We start with an 82-residue minibinder and its target, the dual-action ribosomal maturation protein DarP from Gilvimarinus, or possibly one domain of it. Every structure and binding effect here is a model prediction, and experiments might show something different.

The target sequence is: MNDTIDYDEEFDEGPSKSQRKREMHALQELGQQLTELSDTQLASIELPEEVHAAIVEMHRIRQREARRRHLQFIGKMMRKVDGDEVKARLEAIKAQGSLSVQRQHLIEQWRDRMLSGDKQAVSDFIEAYPNVDIQHLRQLVRQAQKEKSQNKPPAHARKLFRCLRDTLAEAD

The starting design is: DRIRFFRRFFRLYLRYSQRLDSEASKNGINKKYIKKFEKLFDKSFDELDEEMDDDDEEEQEKFLEKVEREVEKLFEEFEKSQ

Here is the predicted structure of the unmutated complex.
């Protein structure tokens, strides 16, 4: 029952030609995602200096074929980088951006409820975020509702948005 | 420094890549010259990345000059085939 399966032929041959092509395409895809980051986002990923420089250089390239060639070059450089670690960091950046978008939509939904005549909106918000300055919030809602009814520029609606945003940031 | 050397290499590559695309747009280009161009820079990058001394600016300068001479020869060959 101790039949040892001889894997020497499989271990000795290494990856197939098809496997190497898929690995290079995966590295190029990671490189592509890195080129799509903002400068701040890219700076948050620890990369060898020459890899970082190659990614930044893509910003100077406009022509489609030149970009394609440079991406192949970046893909080659990505072989020196831990691809799983970079992928994990890219997913973390994407998740943080998604949470930021979700938070902005939530703030907009609260503001819109407060300005739409929903009598429960302010009370519901205070219950959800009890640290809010209640008197200030109510003042901003009243002033923003007045601006809307008079077709005035929405100065207090903007202040209301900032108040809600700051309240949500503090709750974290 | 190392970053300046890599940037100079990438900008040399970009300059000639743009020239290649311009020639292809104007006159058509045989795919074998595109492949030769890409192989030249692939090999040159491997040499730069694996063999070059980060602190030897004279060696770095000579390397870039060599790459430029080689790519100019390739463009001369391309122009003669037209």
């Amino acid at each position: 029952m101790n039949d040892t399966i001889d894997y020497d032929e499989e271990f000795d041959e290494g990856p197939s030609k098809s496997q190497r092509k898929r690995e290079m395409h995966a590295l190029q895809e990671l490189g592509q995602q890195l080129t799509e980051l903002s400068d701040t986002q890219l700076a948050s990923i620890e990369l060898p200096e020459e890899v970082h420089a190659a990614i930044v250089e893509m910003h100077r390239i406009r022509q489609r074929e030149a970009r394609r060639r440079h991406l192949q070059f970046i893909g080659k450089m990505m072989r020196k980088v831990d691809g799983d670690e970079v992928k994990a960091r890219l997913e973390a950046i994407k998740a943080q951006g998604s949470l930021s978008v979700q938070r902005q939509h939530l703030i907009e939904q609260w503001r819109d409820r407060m300005l739409s005549g929903d009598k429960q909106a302010v009370s519901d918000f205070i219950e959800a975020y009890p640290n809010v300055d209640i008197q200030h919030l109510r003042q901003l809602v009243r002033q923003a509702q007045k601006e809307k009814s008079q077709n005035k520029p929405p100065a207090h609606a903007r202040k209301l948005f900032r108040c809600l945003r700051d309240t949500l940031a503090e709750a974290d | 420094d190392r970053i300046r050397f890599f940037r100079r290499f990438f900008r040399l590559y970009l300059r000639y890549s743009q020239r290649l695309d311009s020639e292809a747009s104007k006159n058509g280009i045989n795919k074998k010259y595109i492949k030769k161009f890409e192989k030249l820079f692939d090999k040159s990058f491997d040499e730069l990345d694996e063999e070059m001394d980060d602190d030897d600016e004279e060696e770095q300068e000579k390397f870039l000059e060599k790459v430029e001479r080689e790519v100019e020869k390739l463009f001369e060959e391309f122009e003669k085939s037209q």

The binder lays two helices against a mostly helical site. From its first helix, Phe6, Phe9, Phe10 and Tyr13 cover a patch around the target's Phe73 and Met77, joined by Phe45 from the second. Charges ring this patch. The binder's Arg2 and Arg11 pair with the target's Glu50 and Glu57, while its Asp21, Glu38, Asp42, Asp46 and Asp49 meet a basic stretch made of Arg68, Arg69, Lys76 and Lys80.

## Candidate 1

Ile3Leu + Asp21Ala gives a much poorer predicted binder. In the starting design, Ile3 rests against the target's Glu49, and Asp21 forms a salt bridge with its Arg69. Leucine only moves a branch, whereas alanine removes a charge, so the lost bridge is the likelier cause. Still, the edits come together, and the candidate has no reliable pose to inspect.

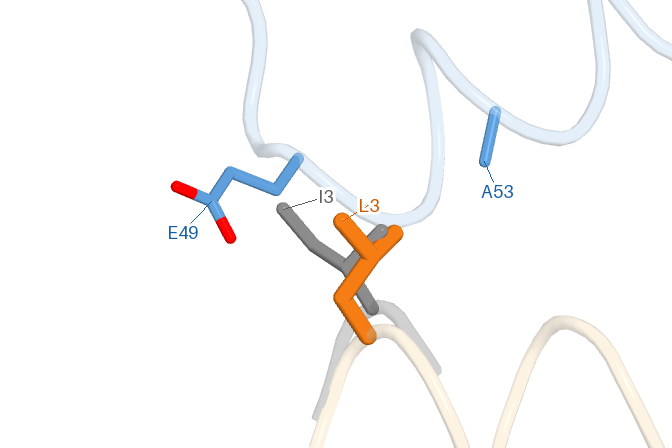
Ile3Leu near the target's Glu49 and Ala53, with the old side chain gray, the new one orange and target residues blue. These views use one predicted model apiece and draw its polar contacts as dashes; a bond that most other predictions lack is treated as absent in the text.

## Candidate 2

With Ser17Thr + Phe45Leu, predicted affinity is far lower. Ser17 hydrogen-bonds to the target's Arg69, and Phe45 lies against its Phe73, Lys76 and Met77. Threonine keeps a hydroxyl but adds a methyl, and leucine stays hydrophobic but gives up the flat ring. The new placement is uncertain, and either change in shape could be responsible.

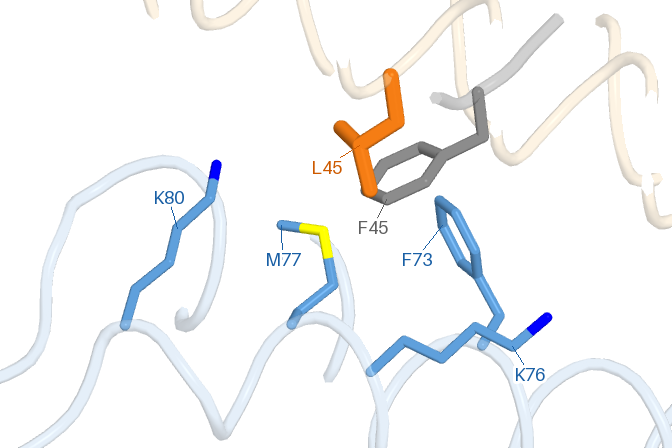
Phe45Leu beside the target's Phe73, Lys76, Met77 and Lys80.

## Candidate 3

Arg11Asp, on the first helix, is computed to be unfavorable. The arginine bridges to the target's Glu57 and leans on its Arg60, despite their shared charge. Aspartate might seem to suit Arg60, but it is short and would repel Glu57. With no dependable pose, we can only infer that reaching Glu57 matters more than easing the repulsion from Arg60.

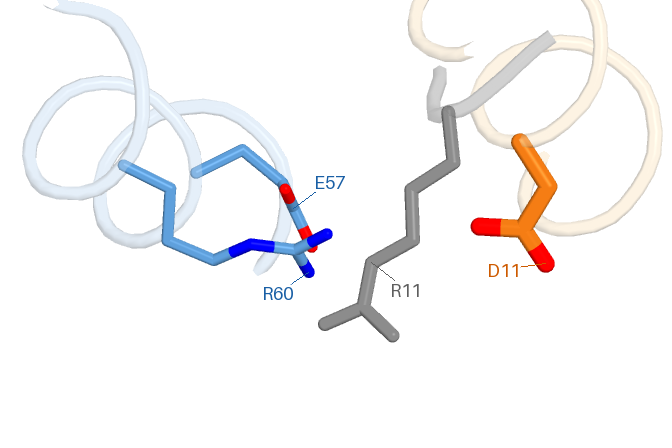
Arg11Asp with the target's Glu57 and Arg60.

## Candidate 4

Phe6His + Leu20Phe lowers predicted affinity. Phe6 sits against the target's Glu50 and Met77, while Leu20 only grazes its Arg69. Histidine is a more polar partner for methionine, and phenylalanine adds bulk at the margin. Both are plausible costs, but the modelled complex is too uncertain to say more.

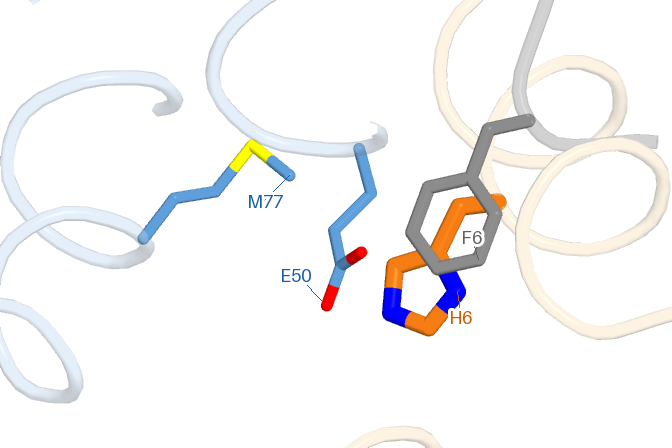
Phe6His next to the target's Glu50 and Met77.

## Candidate 5

Phe10Ala + Leu14Phe makes a poorer predicted binder. Phe10 lies centrally, touching the target's Ala54, His70, Phe73 and Met77, and Leu14 meets Ile61 in a target loop. Alanine probably leaves a hollow that a new ring one helical turn away cannot fill, although the edits are not separated and no trustworthy pose emerges.

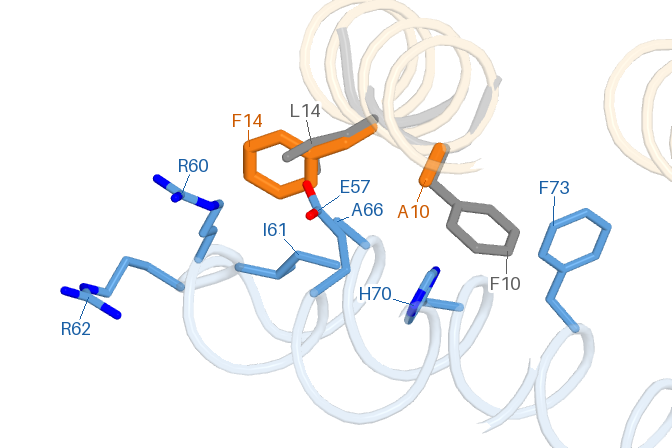
Phe10Ala + Leu14Phe laid onto the earlier design's pose, among the target's Glu57, Arg60, Ile61, Arg62, Ala66, His70 and Phe73.

## Candidate 6

Arg2Glu + Phe9Asn is computed to be strongly unfavorable. Arg2 pairs with the target's Glu50, though it also lies near the positive Lys80, and Phe9 contacts the target's Phe73. One edit puts an acid opposite an acid, and the other replaces a hydrophobic ring with a small amide. Either could explain why the binder no longer settles clearly on the site.

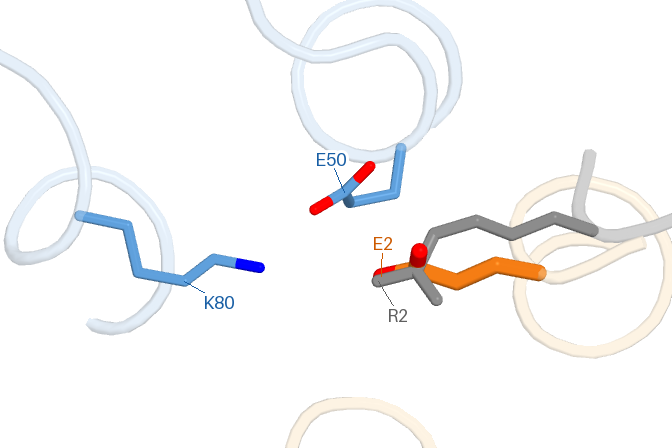
Arg2Glu laid onto the earlier design's pose, near the target's Glu50 and Lys80.

## Candidate 7

Glu38Leu alone sends predicted affinity sharply down. From the second helix, this glutamate forms salt bridges with the target's neighboring Arg68 and Arg69. Leucine offers similar bulk with no charge, and leaves the binder's position in doubt. The inference is that these arginines need an acidic partner.

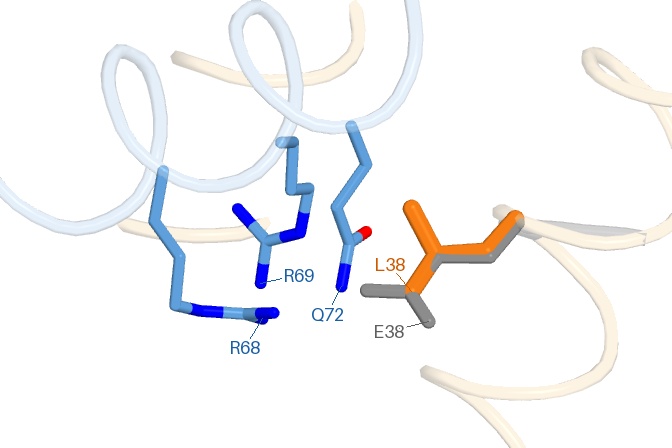
Glu38Leu laid onto the earlier design's pose, facing the target's Arg68, Arg69 and Gln72.

## Candidate 8

Arg11Lys + Phe41Tyr is a poorer predicted binder, so the starting design remains the best design so far. Lysine loses the bridge to the target's Glu57 and the packing on Arg60, yet stays near Arg60's positive charge. Meanwhile Tyr41 rests on the target's Phe73, which Phe41 only brushed, and the binder's Phe37 picks up Arg69.

Those gains evidently fall short. Read alongside Arg11Asp, this suggests that position 11 depends on arginine's reach and broad charged tip, though the tyrosine may have a cost of its own.

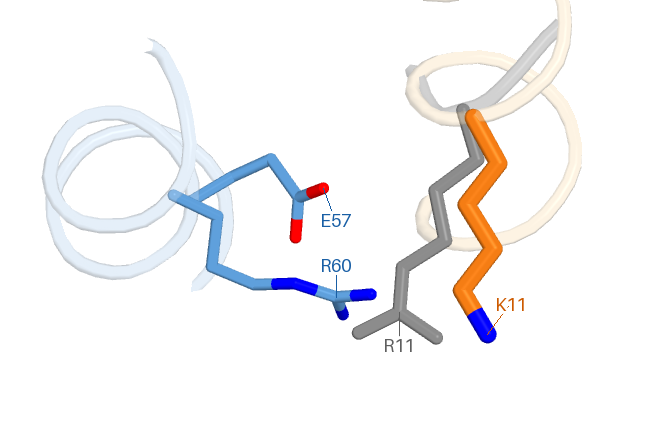
Arg11Lys beside the target's Glu57 and Arg60.

## Candidate 9

Tyr13Phe + Asp42Tyr is a better predicted binder, and both edits are carried forward. Position 13 gives up a hydrogen bond to the backbone of the target's Arg69, but its ring still touches Arg69 and Phe73 and now meets His70. Position 42 trades a salt bridge with the target's Lys76 for packing against Gln72, Phe73 and Lys76. The binder's Glu38 also nestles against Arg69.

Broader packing around Phe73 seems to outweigh the polar contacts surrendered, though we cannot divide the credit between the edits.

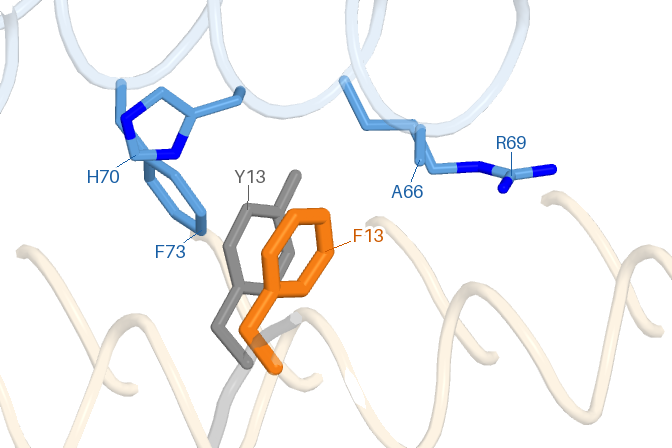
Tyr13Phe among the target's Ala66, Arg69, His70 and Phe73.

## Candidate 10

Phe13Met + Glu38Asn is computed to be highly unfavorable against the new best design so far. Methionine replaces the ring lying on the target's Arg69, His70 and Phe73 with a flexible chain. Asparagine is polar but neutral, so it cannot keep the salt bridges to Arg68 and Arg69. The pose is unreliable and methionine may contribute, but the result agrees with Glu38Leu in pointing to a need for charge.

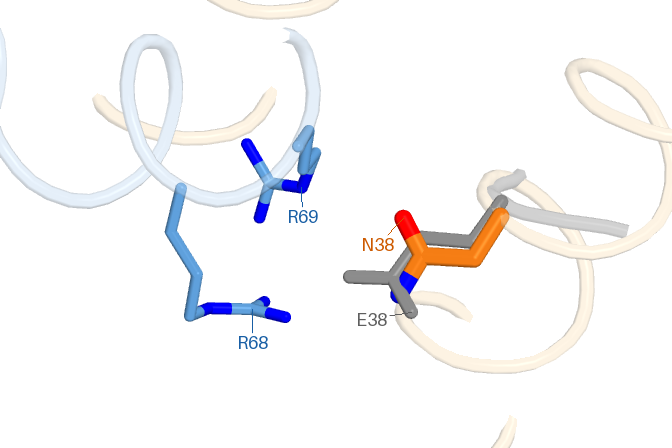
Glu38Asn laid onto the earlier design's pose, by the target's Arg68 and Arg69.

## Candidate 11

Phe45Tyr makes a far poorer predicted binder. The ring still touches the target's Phe73, Lys76 and Met77, and elsewhere the binder's Arg11 merely loses its packing on Arg60. These contacts do not explain so large a drop. One possibility is that the hydroxyl is costly to bury here.

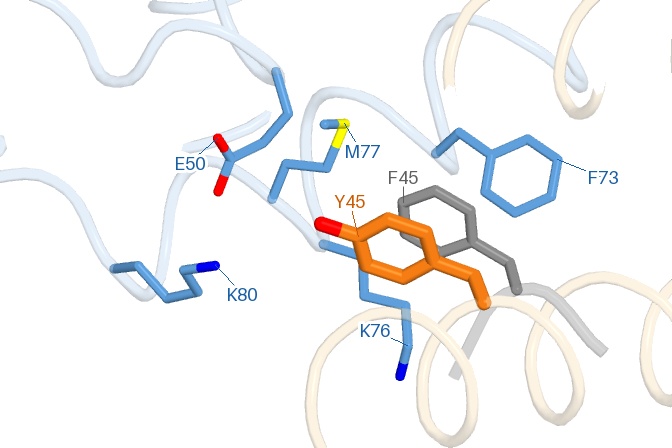
Phe45Tyr with the target's Glu50, Phe73, Lys76, Met77 and Lys80.

## Candidate 12

For Phe9Trp + Ser17Asp, predicted affinity falls steeply. Tryptophan enlarges the ring that meets the target's Phe73, and aspartate replaces the serine hydrogen-bonded to its Arg69. An acid beside arginine sounds attractive, but the binder's Asp21 and Glu38 already serve that residue. Crowding of charge or of bulk is conceivable, and without a credible pose neither can be singled out.

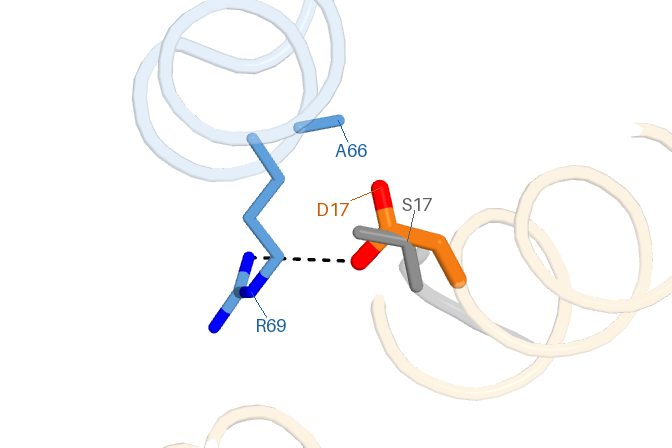
Ser17Asp near the target's Ala66 and Arg69.

## Candidate 13

Asp49Tyr raises predicted affinity and joins the best design so far. The aspartate bridges to the target's Lys80, but also sits close to its negative Glu50. Tyrosine removes that repulsion and lies against the target's Glu50, Met77 and Lys80, while the binder's own Glu50 takes over the bridge to Lys80. The binder's Arg2 is no longer close to Lys80, and its Tyr42 loses touch with Lys76.

The likely benefit is a wider packed surface with less repulsion, while the lysine still has a partner.

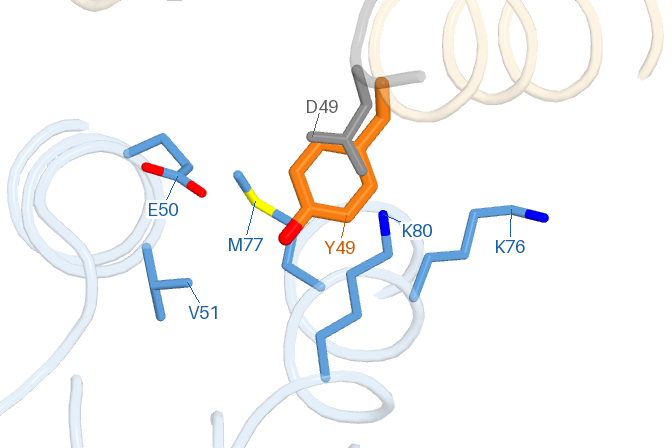
Asp49Tyr among the target's Glu50, Val51, Lys76, Met77 and Lys80.

## Candidate 14

Phe45Tyr, now with Tyr49 alongside, is again computed to be strongly unfavorable. The ring keeps the target's Phe73 and Met77 but exchanges Lys76 for Glu50. The binder's Tyr42 regains Lys76, yet its Phe6 and Tyr49 both lose Met77, and Ile3 loses the target's Glu50. The hydroxyl appears to unsettle the packing around the methionine. With the earlier leucine and tyrosine results, this suggests a close fit for phenylalanine.

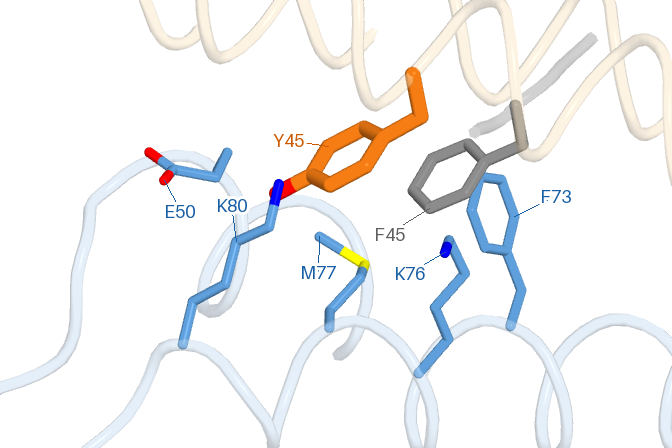
Phe45Tyr surrounded by the target's Glu50, Phe73, Lys76, Met77 and Lys80.

## Candidate 15

Arg11Asp + Ser17Asp yields a much poorer predicted binder. The edits remove the arginine that packs and pairs with the target's Glu57 and the serine that hydrogen-bonds to its Arg69, and no convincing pose remains. Arg11Asp was already unfavorable alone in the starting design. The larger drop here hints at a further cost from Asp17, but the background has changed too.

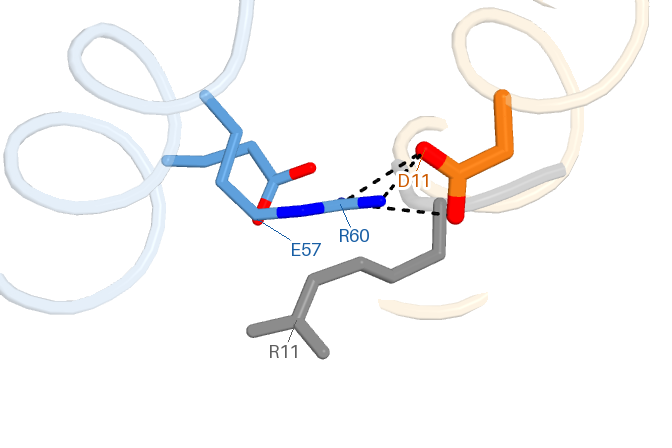
Arg11Asp opposite the target's Glu57 and Arg60.

## What this target wants

The best design overall is candidate 13, carrying Tyr13Phe + Asp42Tyr + Asp49Tyr. It is a far better predicted binder than the start, and its interface is modelled with confidence.

Its sequence is: DRIRFFRRFFRLFLRYSQRLDSEASKNGINKKYIKKFEKLFYKSFDELYEEMDDDDEEEQEKFLEKVEREVEKLFEEFEKSQ

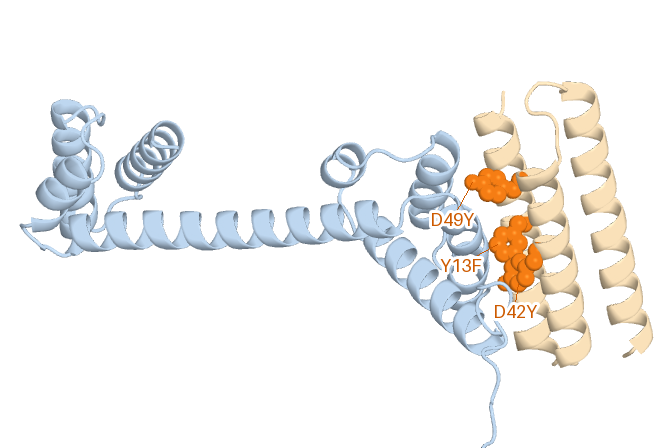
The whole final complex, with the target pale blue, the binder pale orange and side chains that differ from the start as orange spheres.

The predictions favor broad aromatic coverage of the target's Phe73 and Met77. In the binder, that means phenylalanine at 6, 9, 10, 13 and 45, extended by tyrosine at 42 and 49. The evidence is most direct for Phe45 and Tyr49, since the others were only changed in pairs.

Around that core, they favor an acid at binder position 38 for the target's Arg68 and Arg69, and arginine at 11 for its Glu57. With less certainty, they support keeping the small Ser17 and acidic Asp21 by the target's Arg69, and Arg2 by its Glu50. The binder's Asp46 and Glu50 supply partners for Lys76 and Lys80, though neither was varied.

The changes to avoid, by these predictions, are neutralizing position 38, reversing the charge at 11, adding a hydroxyl at 45, and probably shrinking the central rings. Salt bridges differ in value: those at 42 and 49 can give way to tyrosine packing, while those at 11 and 38 appear worth keeping.